# Designing a minibinder along a strand of a Triticum urartu peptidase

A histidine marks this site, sitting in a target strand that the binder pairs with, backbone to backbone. The target is a peptidase A1 domain-containing protein from Triticum urartu, and the binder has 66 residues.

Target sequence: MSMRFVQVPKKYPFYYVPLVGISVGHTRLSIPPTVFALKPNGTGGGVIIDSGTPTTALADGAYGPLREELRRQLNGSLVSPPANSGMDLCMVVAHEKTVPSLVFHFSGGADMVLPPENYWVRLDNSTSCMVMHISNGMSVIGKFQLQNMHLLYDLAKDELSFQRADCSSL

Starting binder: MVIFELHFDIKRSDEEKVSRLPKDILRKARKNPDSKVHVYINKNSMFRFIIEVEDKSRAIYVRLIR

This is the structural model for those sequences.
Amino acid sequence: MSMRFVQVPKKYPFYYVPLVGISVGHTRLSIPPTVFALKPNGTGGGVIIDSGTPTTALADGAYGPLREELRRQLNGSLVSPPANSGMDLCMVVAHEKTVPSLVFHFSGGADMVLPPENYWVRLDNSTSCMVMHISNGMSVIGKFQLQNMHLLYDLAKDELSFQRADCSSL
Amino acid sequence: MVIFELHFDIKRSDEEKVSRLPKDILRKARKNPDSKVHVYINKNSMFRFIIEVEDKSRAIYVRLIR
């Protein structure tokens, strides 16, 4: 699977990706395209891929719909986050198998599938929480979400290719 | 064609120095339009980079600090 990077002025140090939608399991979220759009002249917004950032952060226009759909699908499985954890959605570990995969949809038809282990983390032996956060502007696809993937930056083509990979023996 | 392979672990104690390596490598690779960079990440924050450049005069230099 592959995508072309979004064209930006050379002074920007980021790899912008053409994220156009998110699905929770089989449900495509209703997110206006402008939520992911890079602002005119590339002065803000957009979506970058950055394996140097620990976790994914989504603009509030995407985070809200994502959060509410997960609450709907996981109704009855969610528990209050541990006090002072900084987490939003949590569940008991026994229910982790009910967590749907996420799909990030990119322009050109590439889909990045995030199984539960790529966006939920066990805080302890009993509690698992979603590891995604709200951003105040630019969205970032971060390191945690990119685990167990082979990413190929083909700079002659200005393309990113990605596929599942077993990274357990790095 | 010249191939460089880098493995590194982002440890908490070196987080600021090593956390910049993924960004630094990919930023420098962008200045070499014939390069390809393979990236693999595991749950323990181990990174594997494989960097392909066509001409070693265009080699990507990265300072790894542990």

Every structure and outcome here is a computed view of the interface, not a lab measurement.

The binder's second strand runs along target N148 to L155, passing that histidine, H150. Its first helix lies against target D50, G52 and Y15, and its third strand reaches target K143 and L170. All mutations are in the binder, and each variant is built on and compared with the best design so far, called the template.

## The paired strand and its flanks

P33I/H38Q/N42W changes a proline whose backbone bonds to target A156, a histidine touching target H150 and L152, and an asparagine against target C167 and L170. The predicted verdict is strongly affinity-reducing. No reliable bound structure emerges, so none of the mutations can be singled out.

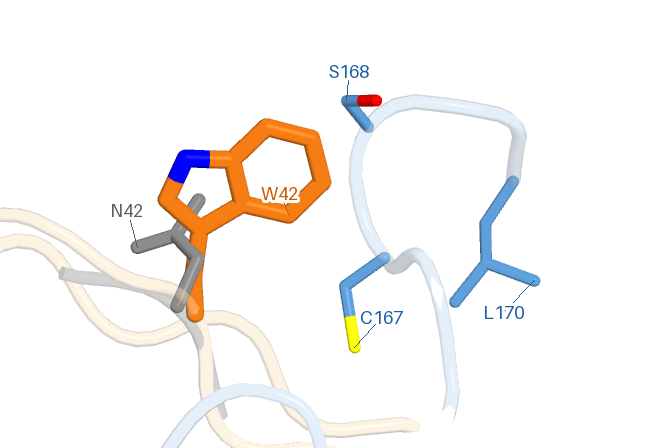
N42W beside target C167, S168 and L170, with the old side chain gray, the new one orange and the target blue. Here and below, any dashes link polar atoms that lie close in one sampled model; the discussion ignores those that don't recur across predictions.

In S19L/K43S/R48L, the old serine grazes target G52, the lysine's backbone bonds to target Q147, and the arginine rests on target L170. This variant shows better predicted binding and becomes the template. L19 now lies against target P54, S43 only brushes Q147, and L48 keeps the L170 contact. Greasy side chains plausibly suit the proline ring and the leucine, though the credit is shared.

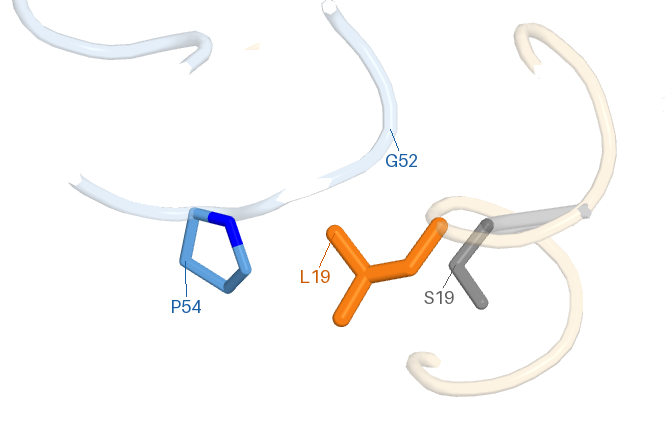
S19L beside target G52 and P54.

L19S/H38I/S45E removes that leucine from target P54, the histidine from target H150, and a serine hydrogen-bonded to target K143. Against the template, it likely loses heavily on modelled binding. The model cannot place it with confidence. Giving up both nonpolar packing and a hydrogen-bonding ring may be too costly.

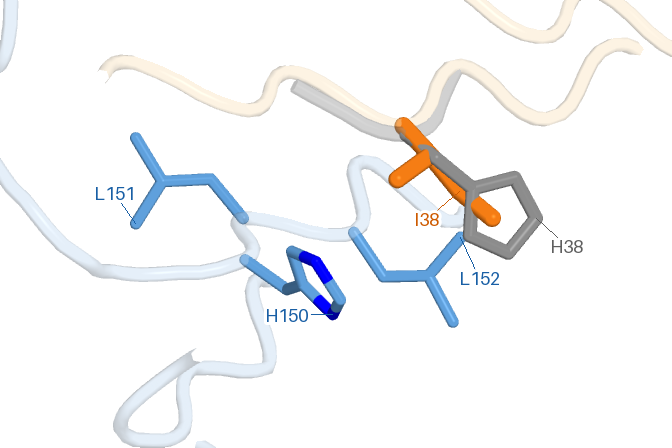
H38I beside target H150, L151 and L152.

V39L/N42D alters a valine touching target L151 and Y153, plus the asparagine at target C167 and L170. Its predicted binding underperforms the template. L39 keeps the backbone bond and packing with L151 but loses Y153, while D42 retains only C167. Leucine branches farther from the backbone than valine and may fit this spot less well.

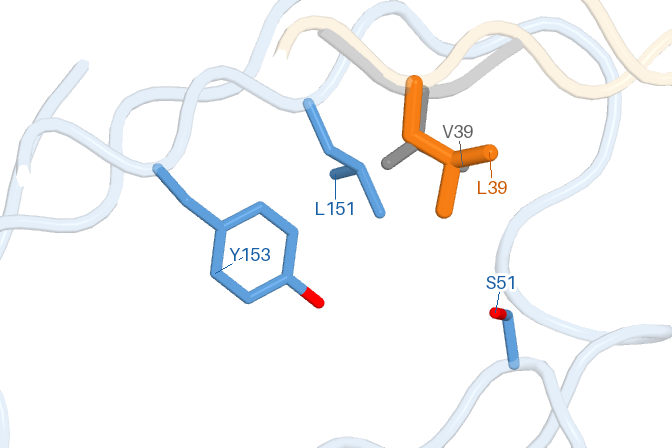
V39L beside target S51, L151 and Y153.

L19V/V37Y/H38W shortens the leucine on target P54 and enlarges two strand residues: V37, whose backbone pairs with target Y153, and H38, beside target H150. Applied to this binder, the set is predicted to be very detrimental. There is no trustworthy complex to inspect, but adjacent bulky rings could crowd the strand pairing.

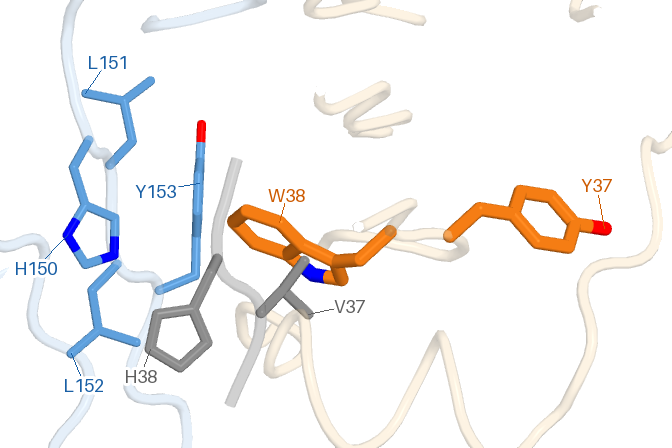
H38W and V37Y, laid onto the template's pose, beside target H150, L151, L152 and Y153.

L26V/V39I/M46L changes residues resting on target Y15 and Y153, target L151 and Y153, and target L170, respectively. The binder ends up binding far worse in the prediction, with no settled placement. Each swap preserves hydrophobicity, so side-chain shape is the likelier problem.

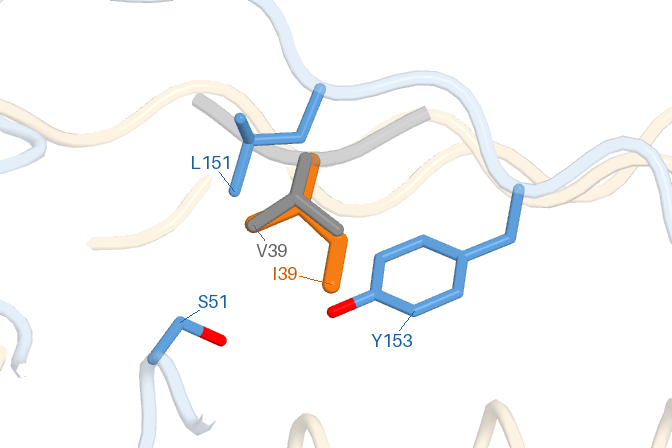
V39I beside target S51, L151 and Y153.

## Around target K143 and the D50 loop

S45R/F47S/L48K replaces the serine bonded to target K143, a phenylalanine against target S51 and K143, and the leucine on target L170. The computed call is strongly affinity-reducing, and the binder finds no convincing position. Losing the ring while adding positive charge near a target lysine is a plausible cause.

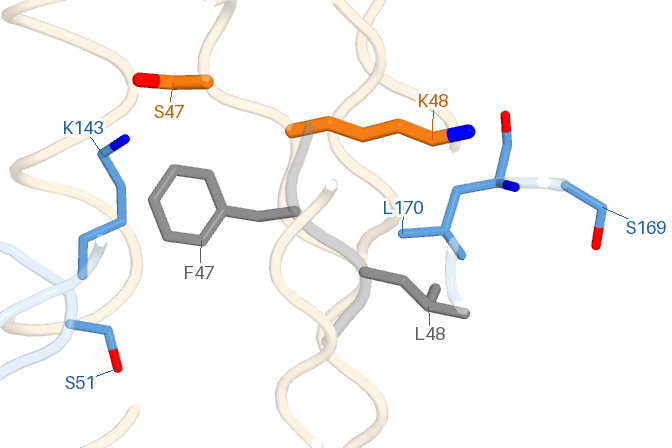
F47S and L48K, laid onto the template's pose, beside target S51, K143, S169 and L170.

In Y40W/I41Q, the tyrosine hydrogen-bonds to target H150 and touches C167 and L170, while the isoleucine lies against target K143 and Q147. The variant shows essentially unchanged predicted binding, so the template stays. W40 keeps the packing without the hydrogen bond. Q41 gains a hydrogen bond to target S51 and holds its backbone pairing with N148. Gains and losses may cancel.

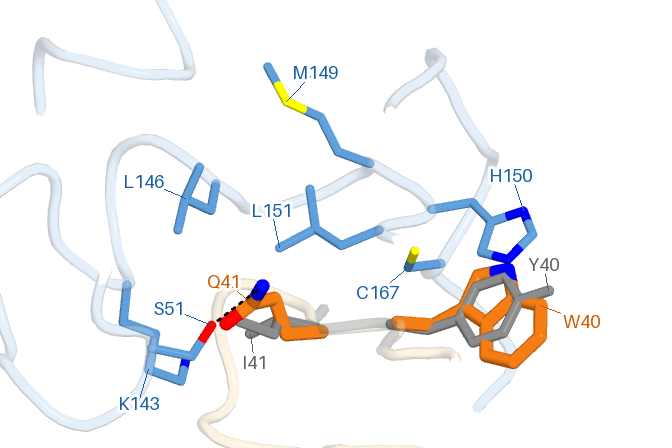
I41Q and Y40W beside target S51, K143, L146, H150 and C167.

P22S/K23R/N42D changes a proline against target S51 and G52, a lysine salt-bridged to target D50, and the asparagine at target C167 and L170. It likely wins by a wide margin on modelled binding and takes over as the template.

S22 hydrogen-bonds to target S51. R23 keeps the salt bridge and adds hydrogen bonds to target T53 and the backbone of G52, as a guanidinium group is well equipped to do. Elsewhere, binder E15 pairs with target K143, and binder R30 reaches the backbone of target Y12. D42 again touches only C167, so I suspect the helix mutations drive the gain, although neither is tested alone.

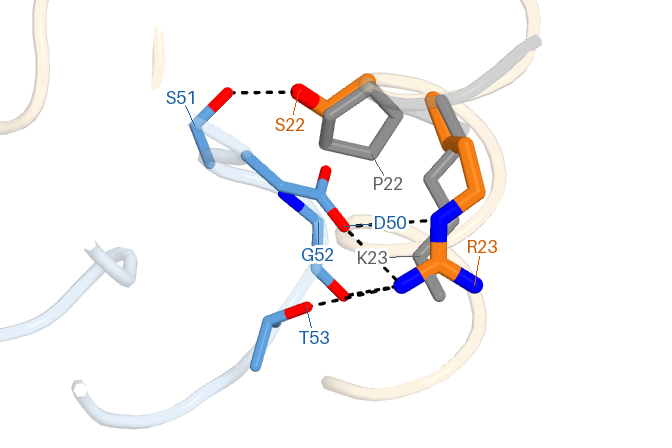
K23R and P22S beside target D50, S51, G52 and T53.

## The binder's body and the strand contacts

I10A/V39L combines a position with no persistent target contact and the valine on target L151 and Y153. Predicted binding falls far short of the template. L39 again misses Y153, and binder R23 and R30 lose their bonds to target T53 and Y12, respectively. A10 stays off the target, but shrinking an isoleucine could loosen the binder's own fold.

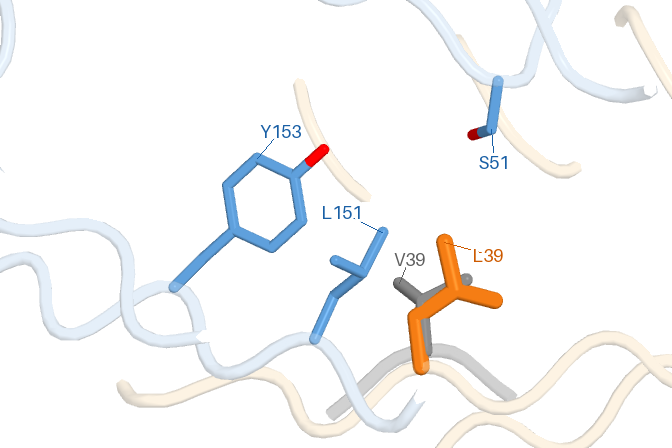
V39L beside target S51, L151 and Y153.

H7V/I60V changes residues in the first and fourth strands, neither in steady contact with the target. The pair is predicted to be detrimental to binding. Neither valine makes a lasting contact either, so the interface does not explain the loss.

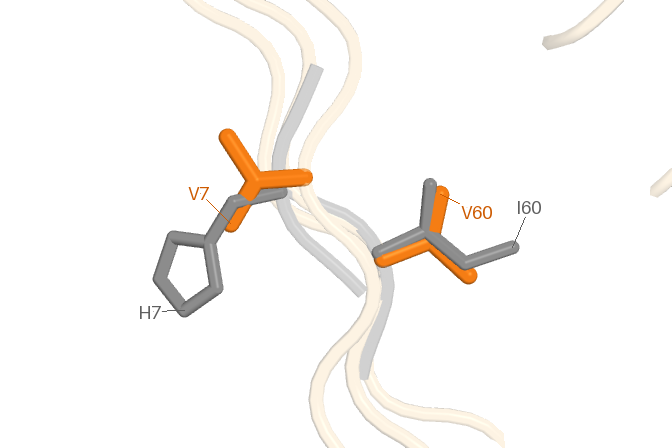
H7V and I60V, with no target residue close enough to draw.

D14S/V39L/S45G takes the valine off target L151 and Y153 and changes two residues that have no steady target contact in this template. The binder ends up with worse modelled binding. S14 stays clear, G45 skims target K143, and L39 once more lacks Y153. That recurring gap makes V39L the natural suspect.

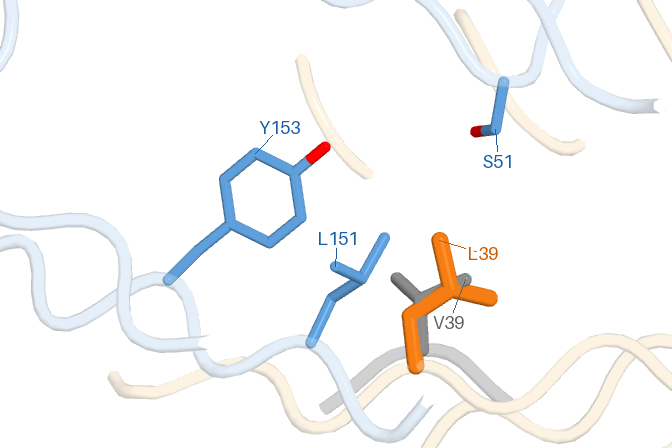
V39L beside target S51, L151 and Y153.

## The third strand and the helix

In N32E/S45G/F47Q, the asparagine grazes target L155, the serine has no stable partner, and the phenylalanine rests on target K143. The prediction marks this set as affinity-reducing. E32 remains peripheral, the G45 backbone bonds to K143, and Q47 still touches that lysine. An amide may cover the lysine's hydrocarbon stem less well than an aromatic ring does.

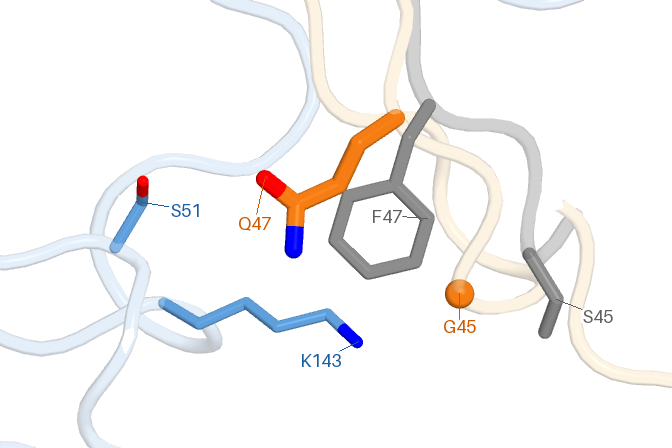
F47Q and S45G beside target S51 and K143.

L19M/R30S/L48I changes the leucine now against target G52, P54 and K143, the arginine bonded to the backbone of target Y12 and F14, and the leucine on target L170. The variant shows poorer predicted binding. M19 and I48 keep their partners, whereas S30 loses the hydrogen bonds and only brushes target Y15 and L155. Serine is probably too short to reach that loop.

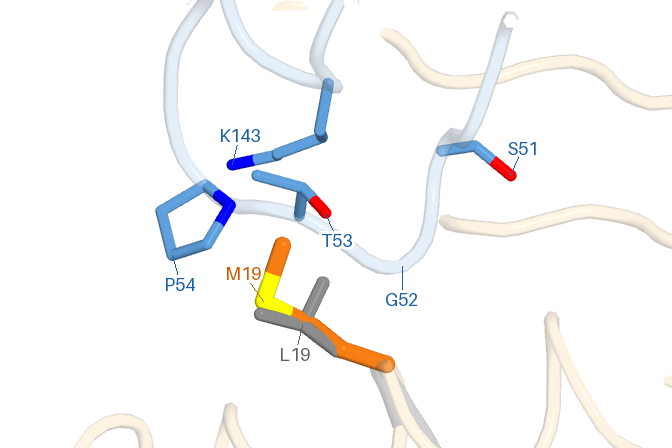
L19M beside target G52, P54 and K143.

S45G/Y61I changes two residues without steady target contacts. Against the template it likely wins on computed binding, and it is carried forward. Neither new residue engages the target, but binder Y40 trades its packing on target H150 for N148, M149 and a hydrogen bond to the backbone of A165. The effect looks indirect. S45G also appears in losing variants, so glycine alone cannot be credited.

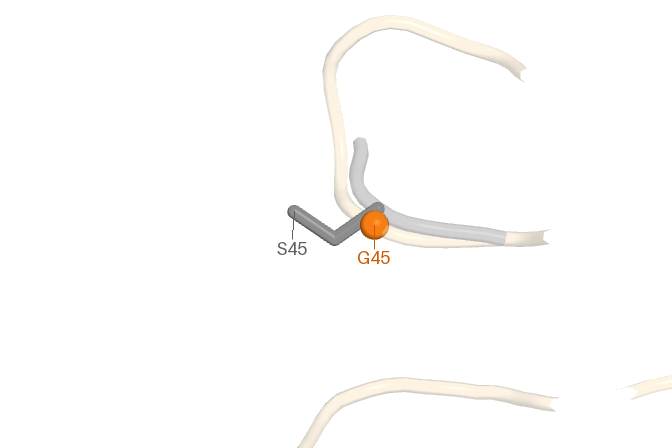
S45G, with no target residue close enough to draw.

## Along the strand toward target L155

S35A/V39L/F47Q involves a serine whose backbone pairs with target L155, the valine on target L151 and Y153, and the ring on target K143. Its modelled binding underperforms the template. A35 preserves the pairing, but L39 lacks Y153 and Q47 only grazes target S51 and K143. Thinner packing at those two positions is the likely cost.

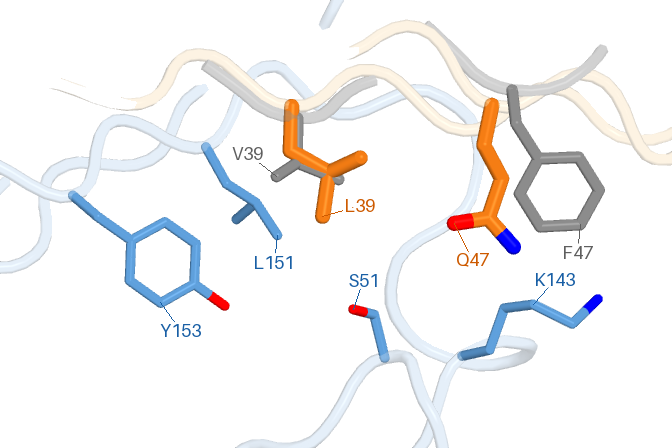
V39L and F47Q beside target S51, K143, L151 and Y153.

P33S/K36R/H38L changes the proline bonded to target A156, a lysine lying on target L152 and D154, and the histidine at target H150 and L152. The combination is predicted to be neutral for binding and is not kept. S33 retains the backbone bond, R36 adds a salt bridge to D154, and L38 keeps the packing without the hydrogen bond. Histidine therefore seems replaceable here, perhaps with the new salt bridge compensating.

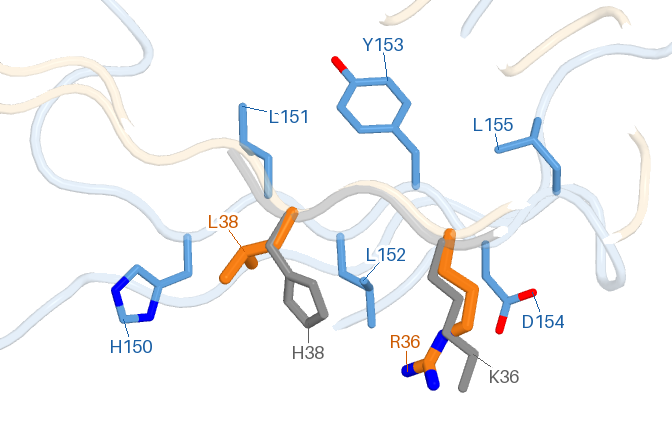
K36R and H38L beside target H150, L152 and D154.

P33V/V37I/F47L alters residues backbone-bonded to target A156 and Y153, along with the ring on target K143. The binder ends up binding much worse in the model. The backbone bonds persist, I37 adds packing on target Y153 and L155, and L47 still meets K143. However, binder K36 loses target L152, and binder Y40 loses target N148 and M149. The extra bulk may shift the strand, though these contacts hardly explain so large a drop.

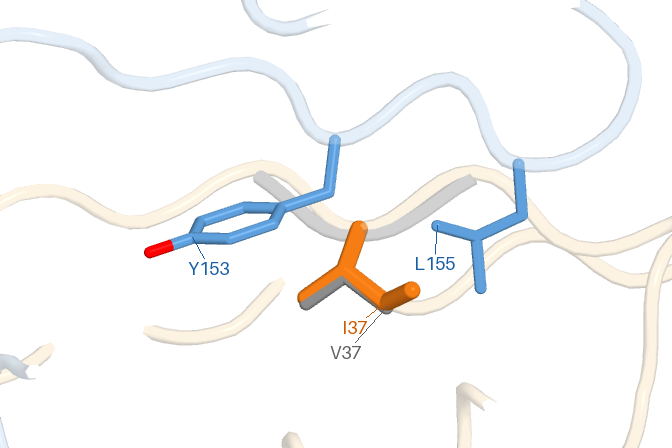
V37I beside target Y153 and L155.

E15Y/S22A/S35A replaces the glutamate salt-bridged to target K143, the serine hydrogen-bonded to target S51, and the serine backbone-paired with target L155. The predicted effect is strongly affinity-reducing. A35 keeps its pairing, but the new tyrosine only skims K143 and A22 only skims S51. Removing the helix's charge pair and hydroxyl together probably accounts for much of the loss.

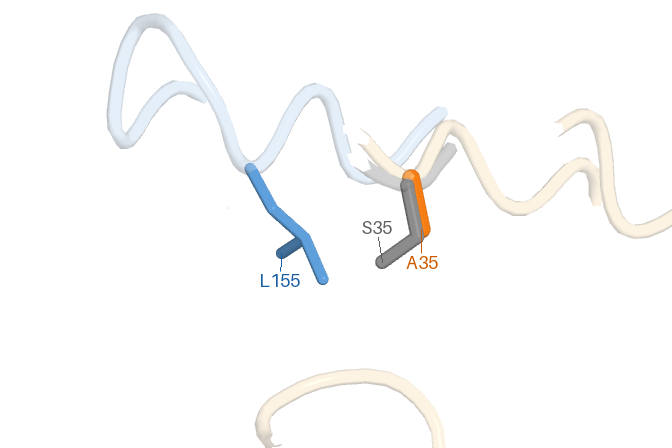
S35A beside target L155.

## The whole interface

The best design is the S45G/Y61I variant, which also carries S19L/K43S/R48L and P22S/K23R/N42D. Its interface is modelled with confidence, and its predicted binding is far better than that of the starting design.

Final binder: MVIFELHFDIKRSDEEKVLRLSRDILRKARKNPDSKVHVYIDSNGMFLFIIEVEDKSRAIIVRLIR

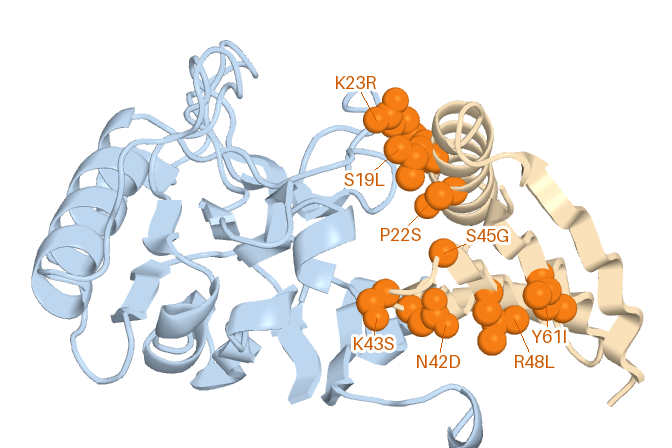
The final complex, with the target pale blue, the binder pale orange and side chains that differ from the start as orange spheres.

Most mutations come in groups, so preferences at single positions are inferences. The predictions favor a binder strand, residues 35 to 41, that pairs with the target backbone from L155 to N148. Valines suit binder positions 37 and 39, with V39 reaching both target L151 and Y153. Position 38 appears to accept histidine or leucine against target H150, and position 40 suits an aromatic ring near target C167 and L170.

On the helix, they favor a glutamate at 15 for target K143, a leucine at 19 for target P54, a serine at 22 for target S51, and an arginine at 23 for target D50, G52 and T53. Binder L26 and R30 cover the loop around target Y15. On the third strand, the preference is for phenylalanine at 47 against target K143 and a nonpolar residue at 48 against target L170.

Avoid larger side chains at binder 37 and 39, loss of the ring at 47, and removal of the helix's polar contacts, since every variant with such a change is predicted to bind worse. Treat positions away from the target with care too, because changes there can shift predicted binding in either direction.